The target is a putative restriction endonuclease domain-containing protein from Acidobacteriaceae.

Target sequence: MATSVLIPISEYLKTTYRPDREYLDGEVVERHVGKWEHSRVQALLTGWFIQHERSWNIQTATEWRTQVSSTRVRIPDLVLVRSGAQPEVLEDAPLLVIEILSPDDSYSDTQQRAEDYLRMGVTTIWIIDPSTRTGRVCSGSNWMQRERLEVAGTAIYVPLDRVFEALVSGGVVEETK

Starting minibinder sequence: GPTERELNNAKRRFDVVYSTFEAYAEAVEAGDEEDIEFFFYAFEYAKNRFVNYMDELAEKYLQ

The predicted pose of the binder on its target:
């Protein structure tokens, strides 16, 4: 997708896009809207983490503008932060970033997103793939598949089998409409 | 009025509301307290996403 004009980050930050867009070194960049499985997994993960917010002392946010560097803003599918007053745009490294894959995502694009988060100081990134029903933990350049995703040094985890099992529950099997 | 793409997005969000509510209702019927909370919060999130999107459509097309 070609953009015709570069803009300063200050113009991006005061602009509301619908759907929202990322900002990469002067360029406003679209993100694809999630499809059924992406949307369903996002809701299930959100429900799981909200259930645990008090006991884990976290807050859960989806699609929150995250300024990963002075010239780059990403929109992760889901982040966890410690409880507290939260800014309109996240500038401090969240405790966890989660990216949920969709069919249009390339490995290269996913890698670049992970690198942005790592550079801002994120230590744990989960990559969840609804189509293969797998999850990977990214730390640096290593992407390790796990059945149970954890955040090292904390009580935070998700049992992926339970999330994916809920994805196929009977309510979704009926005729659409 | 809303475009076909916008209507499909709304329907997808509604489908997630319906699906998460059914999971919640099944958990209630089964008496599974952990699943009740889990699916209630998933439902609440899906509901808010759907309502917010419909508010955006109303703002754009209903004057």
């Amino acid at each position: 997708m070609a953009t015709s004009v570069l803009i300063p980050i200050s113009e991006y930050l005061k602009t509301t896009y619908r759907p929202d867009r990322e900002y990469l070194d002067g360029e406003v960049v679209e993100r694809h809207v999630g499809k059924w499985e992406h949307s369903r997994v996002q809701a299930l993960l959100t429900g799981w983490f909200i259930q645990h917010e008090r006991s884990w002392n976290i807050q859960t946010a989806t699609e929150w503008r995250t300024q990963v560097s002075s010239t780059r803003v990403r929109i992760p599918d889901l982040v966890l932060v410690r409880s507290g007053a939260q800014p309109e745009v996240l500038e401090d490294a969240p405790l966890l970033v989660i990216e949920i894959l969709s069919p249009d995502d390339s490995y290269s694009d996913t890698q670049q997103r992970a690198e942005d988060y790592l550079r801002m100081g994120v230590t744990t990134i989960w990559i969840i793939d609804p189509s293969t029903r797998t999850g990977r933990v990214c730390s640096g350049s290593n992407w390790m598949q796990r059945e149970r995703l954890e955040v090292a040094g904390t009580a935070i985890y998700v049992p992926l089998d339970r999330v994916f099992e809920a994805l196929v529950s009977g309510g979704v099997v009926e005729e659409t409409k | 009025g809303p475009t076909e793409r916008e209507l499909n997005n709304a329907k997808r969000r509604f489908d997630v509301v319906y699906s998460t509510f059914e999971a919640y209702a099944e958990a209630v019927e089964a008496g599974d307290e952990e699943d009740i909370e889990f699916f209630f919060y998933a439902f609440e999130y899906a509901k808010n996403r759907f309502v917010n999107y419909m508010d955006e459509l109303a703002e754009k097309y209903l004057q």

All structures and outcomes here come from computational prediction, not from measurement in an assay.

Problem: Binder Y41, on the second helix, lies against target G47, I50 and Q51. Is Y41G positive, negative or null for predicted affinity?

Solution: Strongly negative, most likely. The variant has no reliable placement on the target. Glycine removes the whole side chain, probably uncovering this stretch of target helix, and its flexibility may also loosen the binder's own helix.

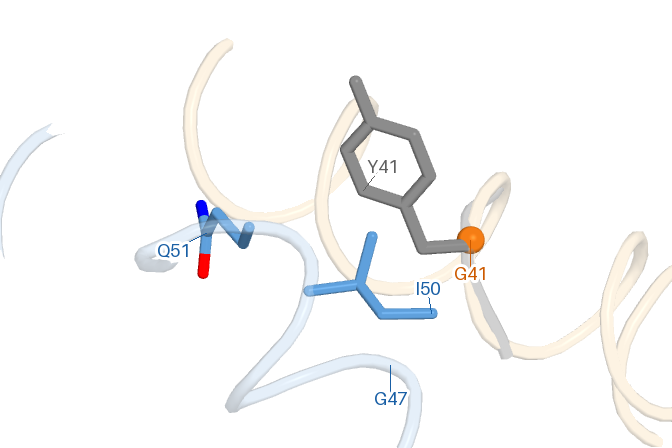
Y41G overlaid on the earlier pose near target G47, I50 and Q51, with the old side chain gray, the new residue orange and the target's residues blue. Dashes in these pictures mark polar contacts in a single prediction; the text goes by what most predictions agree on, which may be fewer bonds.

Problem: Binder D35, early in the second helix, forms a salt bridge with target R162. Would you estimate that D35Q improves, impairs or maintains binding?

Solution: It is predicted to impair binding severely, leaving the arrangement of the complex uncertain. Glutamine can form hydrogen bonds but is neutral, which suggests that the negative charge facing R162 matters.

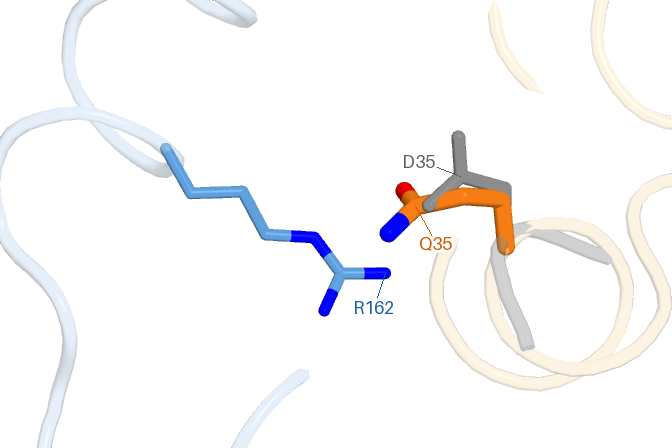
D35Q overlaid on the earlier pose, beside target R162.

Problem: Binder F38, on the second helix, nestles among target L44, G47 and W48. Does F38H confer improved recognition of the target?

Solution: No, predicted recognition worsens sharply, and no clear binding mode emerges. Histidine is smaller and more polar than phenylalanine, so it probably makes a poor partner for this largely nonpolar patch.

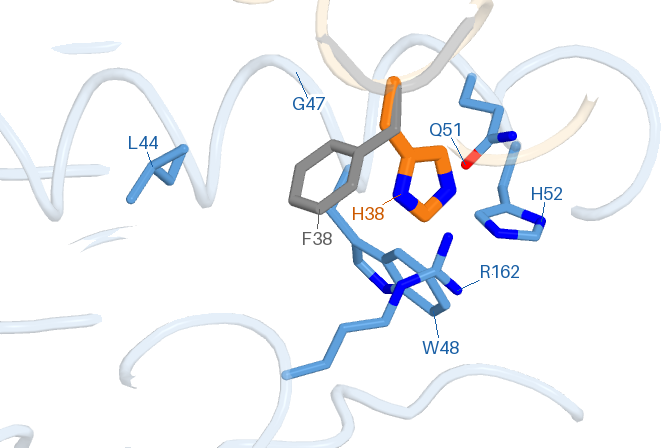
F38H overlaid on the earlier pose, near target L44, G47 and W48.

Problem: Binder V16, on the first helix, touches target W36 and S39. Is the V16R variant better, worse or the same as the running best for binding the target?

Solution: Far worse, according to the prediction, which cannot settle where the binder sits. A long, charged arginine may crowd a space suited to valine, and target R40 nearby could repel it.

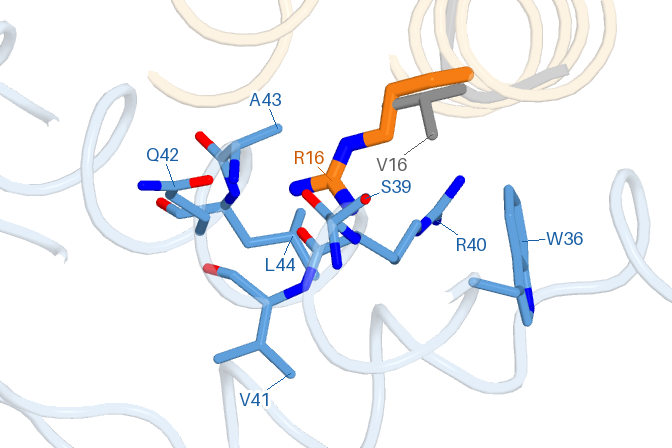
V16R overlaid on the earlier pose, near target W36, S39 and R40.

Problem: V16N puts asparagine in place of the same binder valine, next to target W36 and S39. What's the verdict?

Solution: Unfavourable, with much weaker binding expected and no dependable model of the contacts. Asparagine is close to valine in size, so bulk alone is an unlikely explanation. Both mutations suggest that the surface beside W36 prefers a nonpolar neighbour.

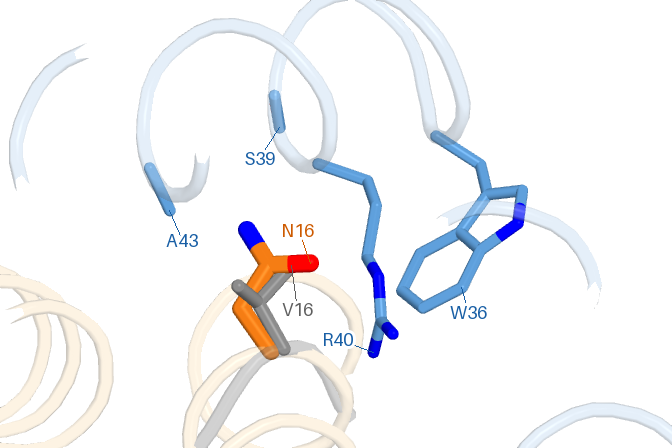
V16N overlaid on the earlier pose, near target W36, S39, R40 and A43.

Problem: Binder F39, on the second helix, rests on target L44 and A166. How would you rate F39L for affinity: positive, negative or null?

Solution: Strongly negative in the prediction, with the binder's position left in doubt. Leucine is still hydrophobic, but it may lack the reach and broad face that let an aromatic ring cover both target residues.

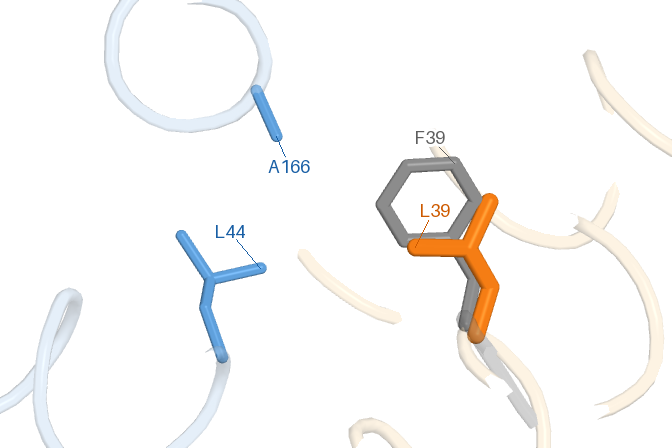
F39L overlaid on the earlier pose, beside target L44 and A166.

Problem: Binder R49, further along the second helix, makes a salt bridge to E63 in a target loop. Is R49K likely to improve, impair or maintain binding?

Solution: It is predicted to improve binding, and R49K is carried forward in the new running best. Lysine keeps the salt bridge to E63. Its slimmer tip may fit more easily, but the unchanged pairing does not itself explain the gain.

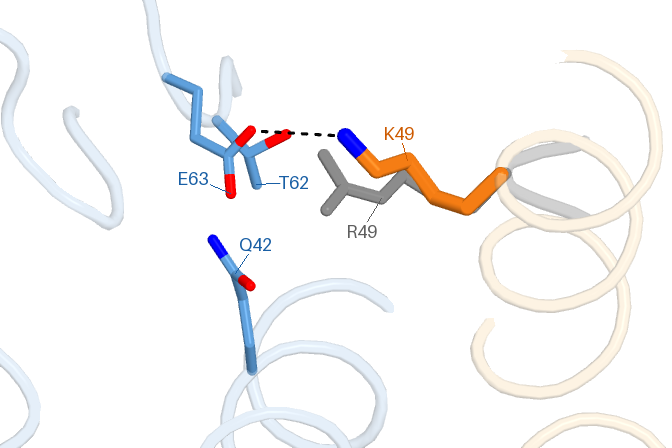
R49K with target Q42, T62 and E63.

Problem: In the running best, binder F38 meets target L44, G47 and W48. Does F38W give improved recognition of the target?

Solution: Yes, modelled recognition improves, and F38W joins R49K in the running best. Tryptophan stays against G47 and W48, reaches target R162 and V163, and forms a hydrogen bond to the backbone of L44. The larger ring probably fills the site more completely, while its NH supplies a donor that phenylalanine lacks.

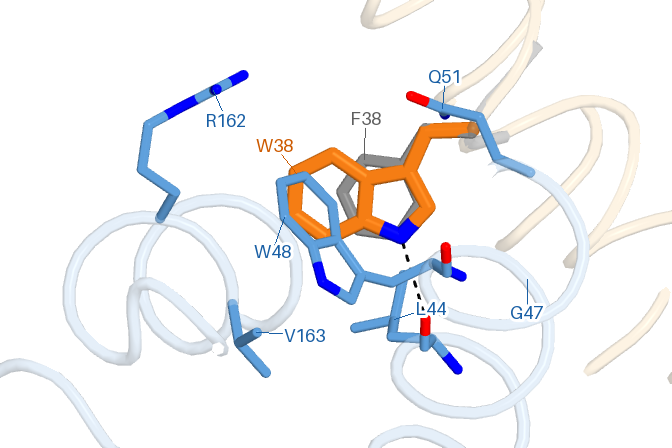
F38W with target L44, G47, W48, R162 and V163.

Problem: Binder A42, in the middle of the second helix, touches target L44. Would the A42Q design bind better than, worse than or the same as the running best?

Solution: Much worse, by prediction, and no convincing complex forms. Alanine probably lets the binder approach the target helix closely, leaving little room for a longer, polar glutamine.

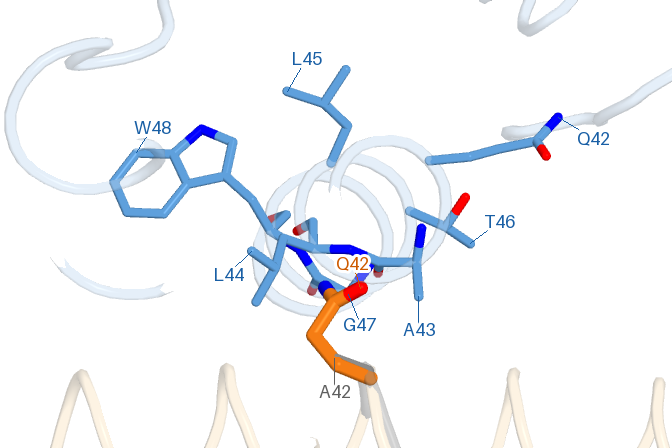
Binder A42Q overlaid on the earlier pose, near target A43, L44 and G47.

Problem: Binder F39 spans target L44 and A166, and F39Y adds a hydroxyl to its ring. What's the verdict on this mutation?

Solution: Neutral. Predicted binding is about the same, and the running best keeps F39. Tyrosine touches the same target residues. Set beside the leucine result, this suggests that the aromatic ring does the work and the hydroxyl is merely tolerated.

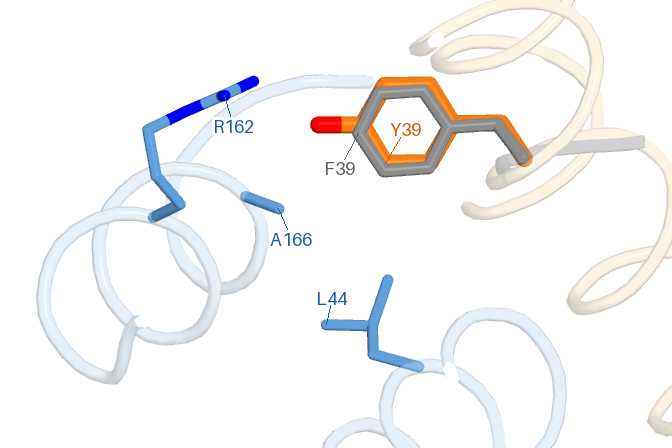
F39Y with target L44, R162 and A166.

Problem: Binder E34, near the start of the second helix, uses its backbone to form a hydrogen bond with target Q51. Does E34N rate as positive, negative or null for affinity?

Solution: Negative, with a large predicted loss and no trustworthy bound arrangement. A backbone bond need not depend on the side chain, so that contact does not explain the drop. The missing charge may: E34 pairs with target R162 in the starting design, and could still attract it from a distance.

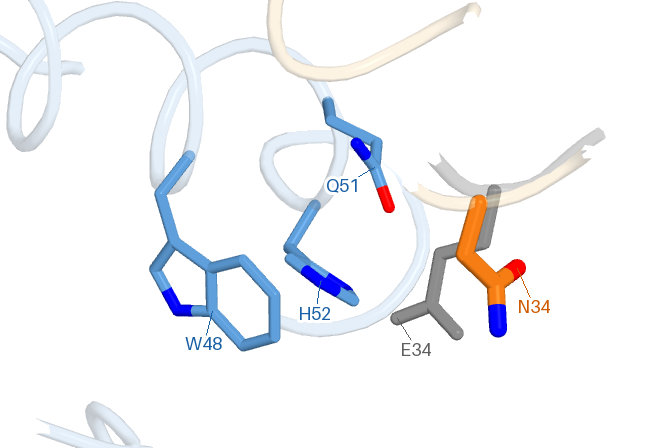
E34N overlaid on the earlier pose, near target W48, Q51 and H52.

Problem: Binder W38 donates a hydrogen bond to the backbone of target L44 and touches G47, W48, R162 and V163. Do you expect W38Y to improve, impair or maintain binding?

Solution: It is expected to impair binding greatly, and the modelled interface becomes unreliable. Tyrosine offers less ring surface, and its hydroxyl points differently from tryptophan's NH. Since phenylalanine supports an interface here, burying that hydroxyl without a partner may be the main cost.

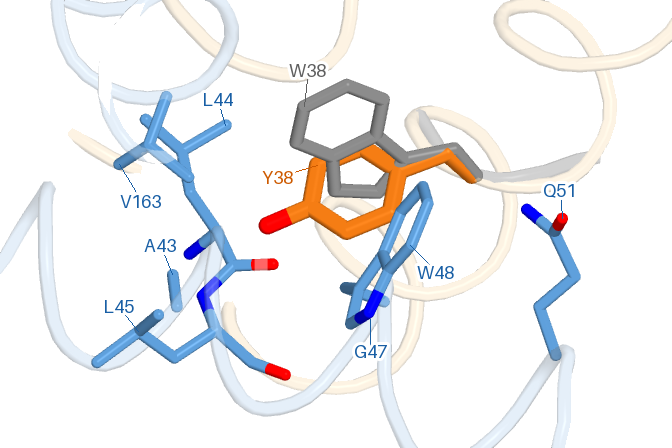
W38Y overlaid on the earlier pose, near target L44, G47, W48 and V163.

Problem: Binder K49 holds the salt bridge to target E63. Does K49G improve recognition of the target?

Solution: No, computed recognition is far poorer, and the binder has no well-defined position. Glycine cannot pair with E63 as lysine and arginine do, and it also tends to destabilize helices. Either effect could contribute.

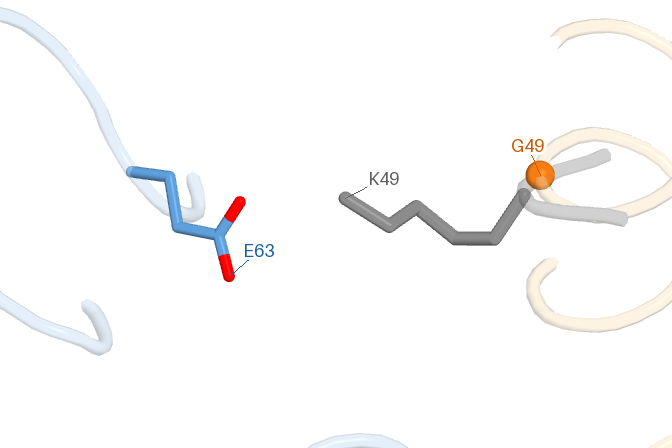
K49G overlaid on the earlier pose, beside target E63.

Problem: E34D shortens binder E34, whose backbone bonds to target Q51. For binding the target, is this design better, worse or the same as the running best?

Solution: About the same in the prediction, so E34 stays. Aspartate preserves the backbone hydrogen bond to Q51. It resembles asparagine in size and shape yet fares much better, which points to negative charge as more important than length here.

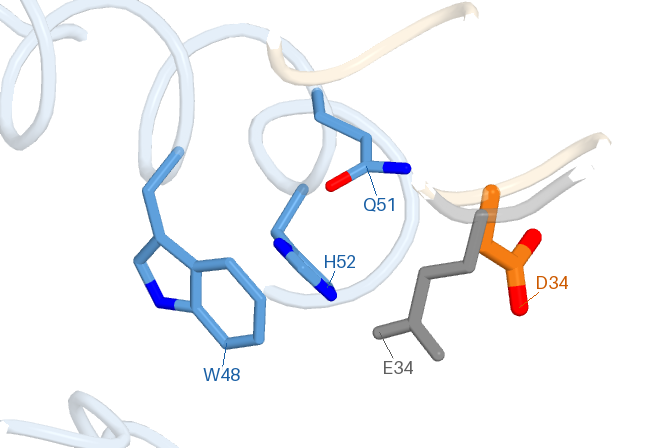
E34D with target W48, Q51 and H52.

Problem: Binder V16 sits against target W36, S39 and R40 in the running best. What's the verdict on V16I?

Solution: Neutral, with modelled binding essentially unchanged, and V16 is retained. Isoleucine meets the same target residues, although binder S19 loses its packing against R40. The site appears to accept a slightly larger side chain that remains branched and nonpolar, without gaining from it.

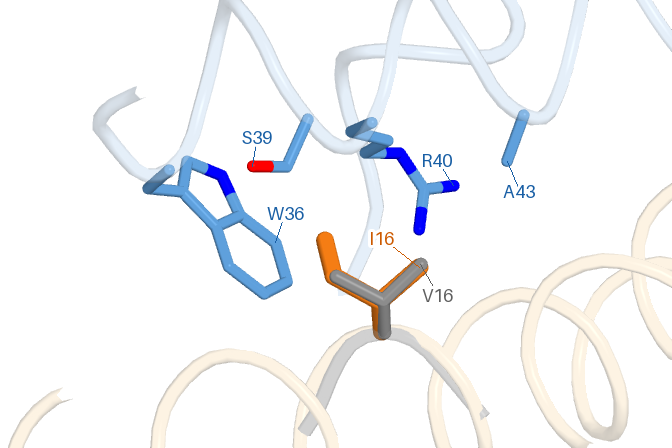
V16I with target W36, S39, R40 and A43.

Problem: Binder A23, on the first helix, makes no consistent contact with the target. Would you rate A23D as positive, negative or null for predicted affinity?

Solution: Positive, most likely, and A23D enters the running best. Aspartate forms a salt bridge with target R40, while binder A42 loses its contact with target L44. The added charge pair at the edge of the interface seems to outweigh that loss.

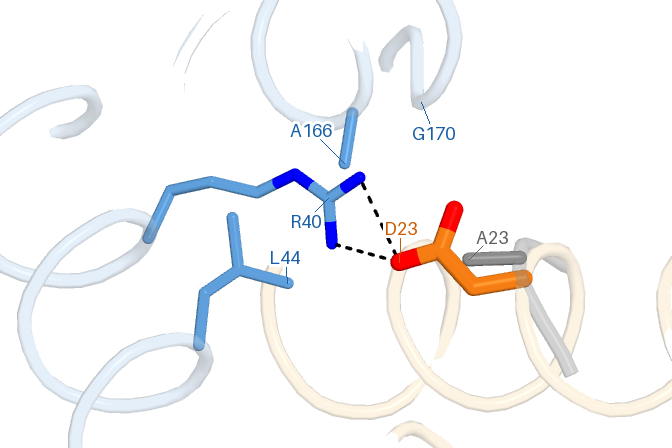
A23D with target R40, L44, A166 and G170.

The best design overall carries A23D, F38W and R49K. It is predicted to bind far better than the starting design, and its interface is modelled with confidence.

Final sequence: GPTERELNNAKRRFDVVYSTFEDYAEAVEAGDEEDIEWFFYAFEYAKNKFVNYMDELAEKYLQ

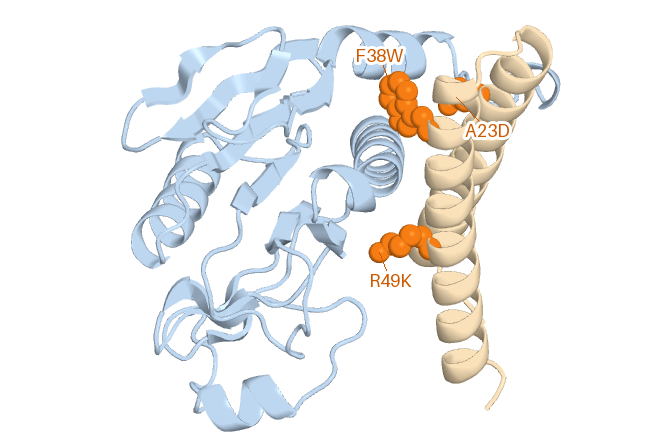
The whole final complex, with the target pale blue, the binder pale orange and the side chains from A23D, F38W and R49K as orange spheres.

The predictions favour a binder whose second helix presents an aromatic face to the target. That means tryptophan at position 38, bonding to the backbone of target L44, phenylalanine or tyrosine at 39 over L44 and A166, and tyrosine at 41 against G47, I50 and Q51. On the first helix, they favour valine or isoleucine at 16, beside target W36. Binder R12, S19 and Y45 also provide packing and hydrogen bonds, though no mutation tests their importance.

Around this core, the predictions favour complementary charges: acidic binder residues at 34 and 35 near target R162, aspartate at 23 for R40, and a positive residue at 49, preferably lysine, for E63. The binder changes to avoid are neutral amides at 34 or 35, polar or charged side chains at 16, histidine or tyrosine at 38, leucine at 39, glutamine in place of the small alanine at 42, and glycine at 41 or 49.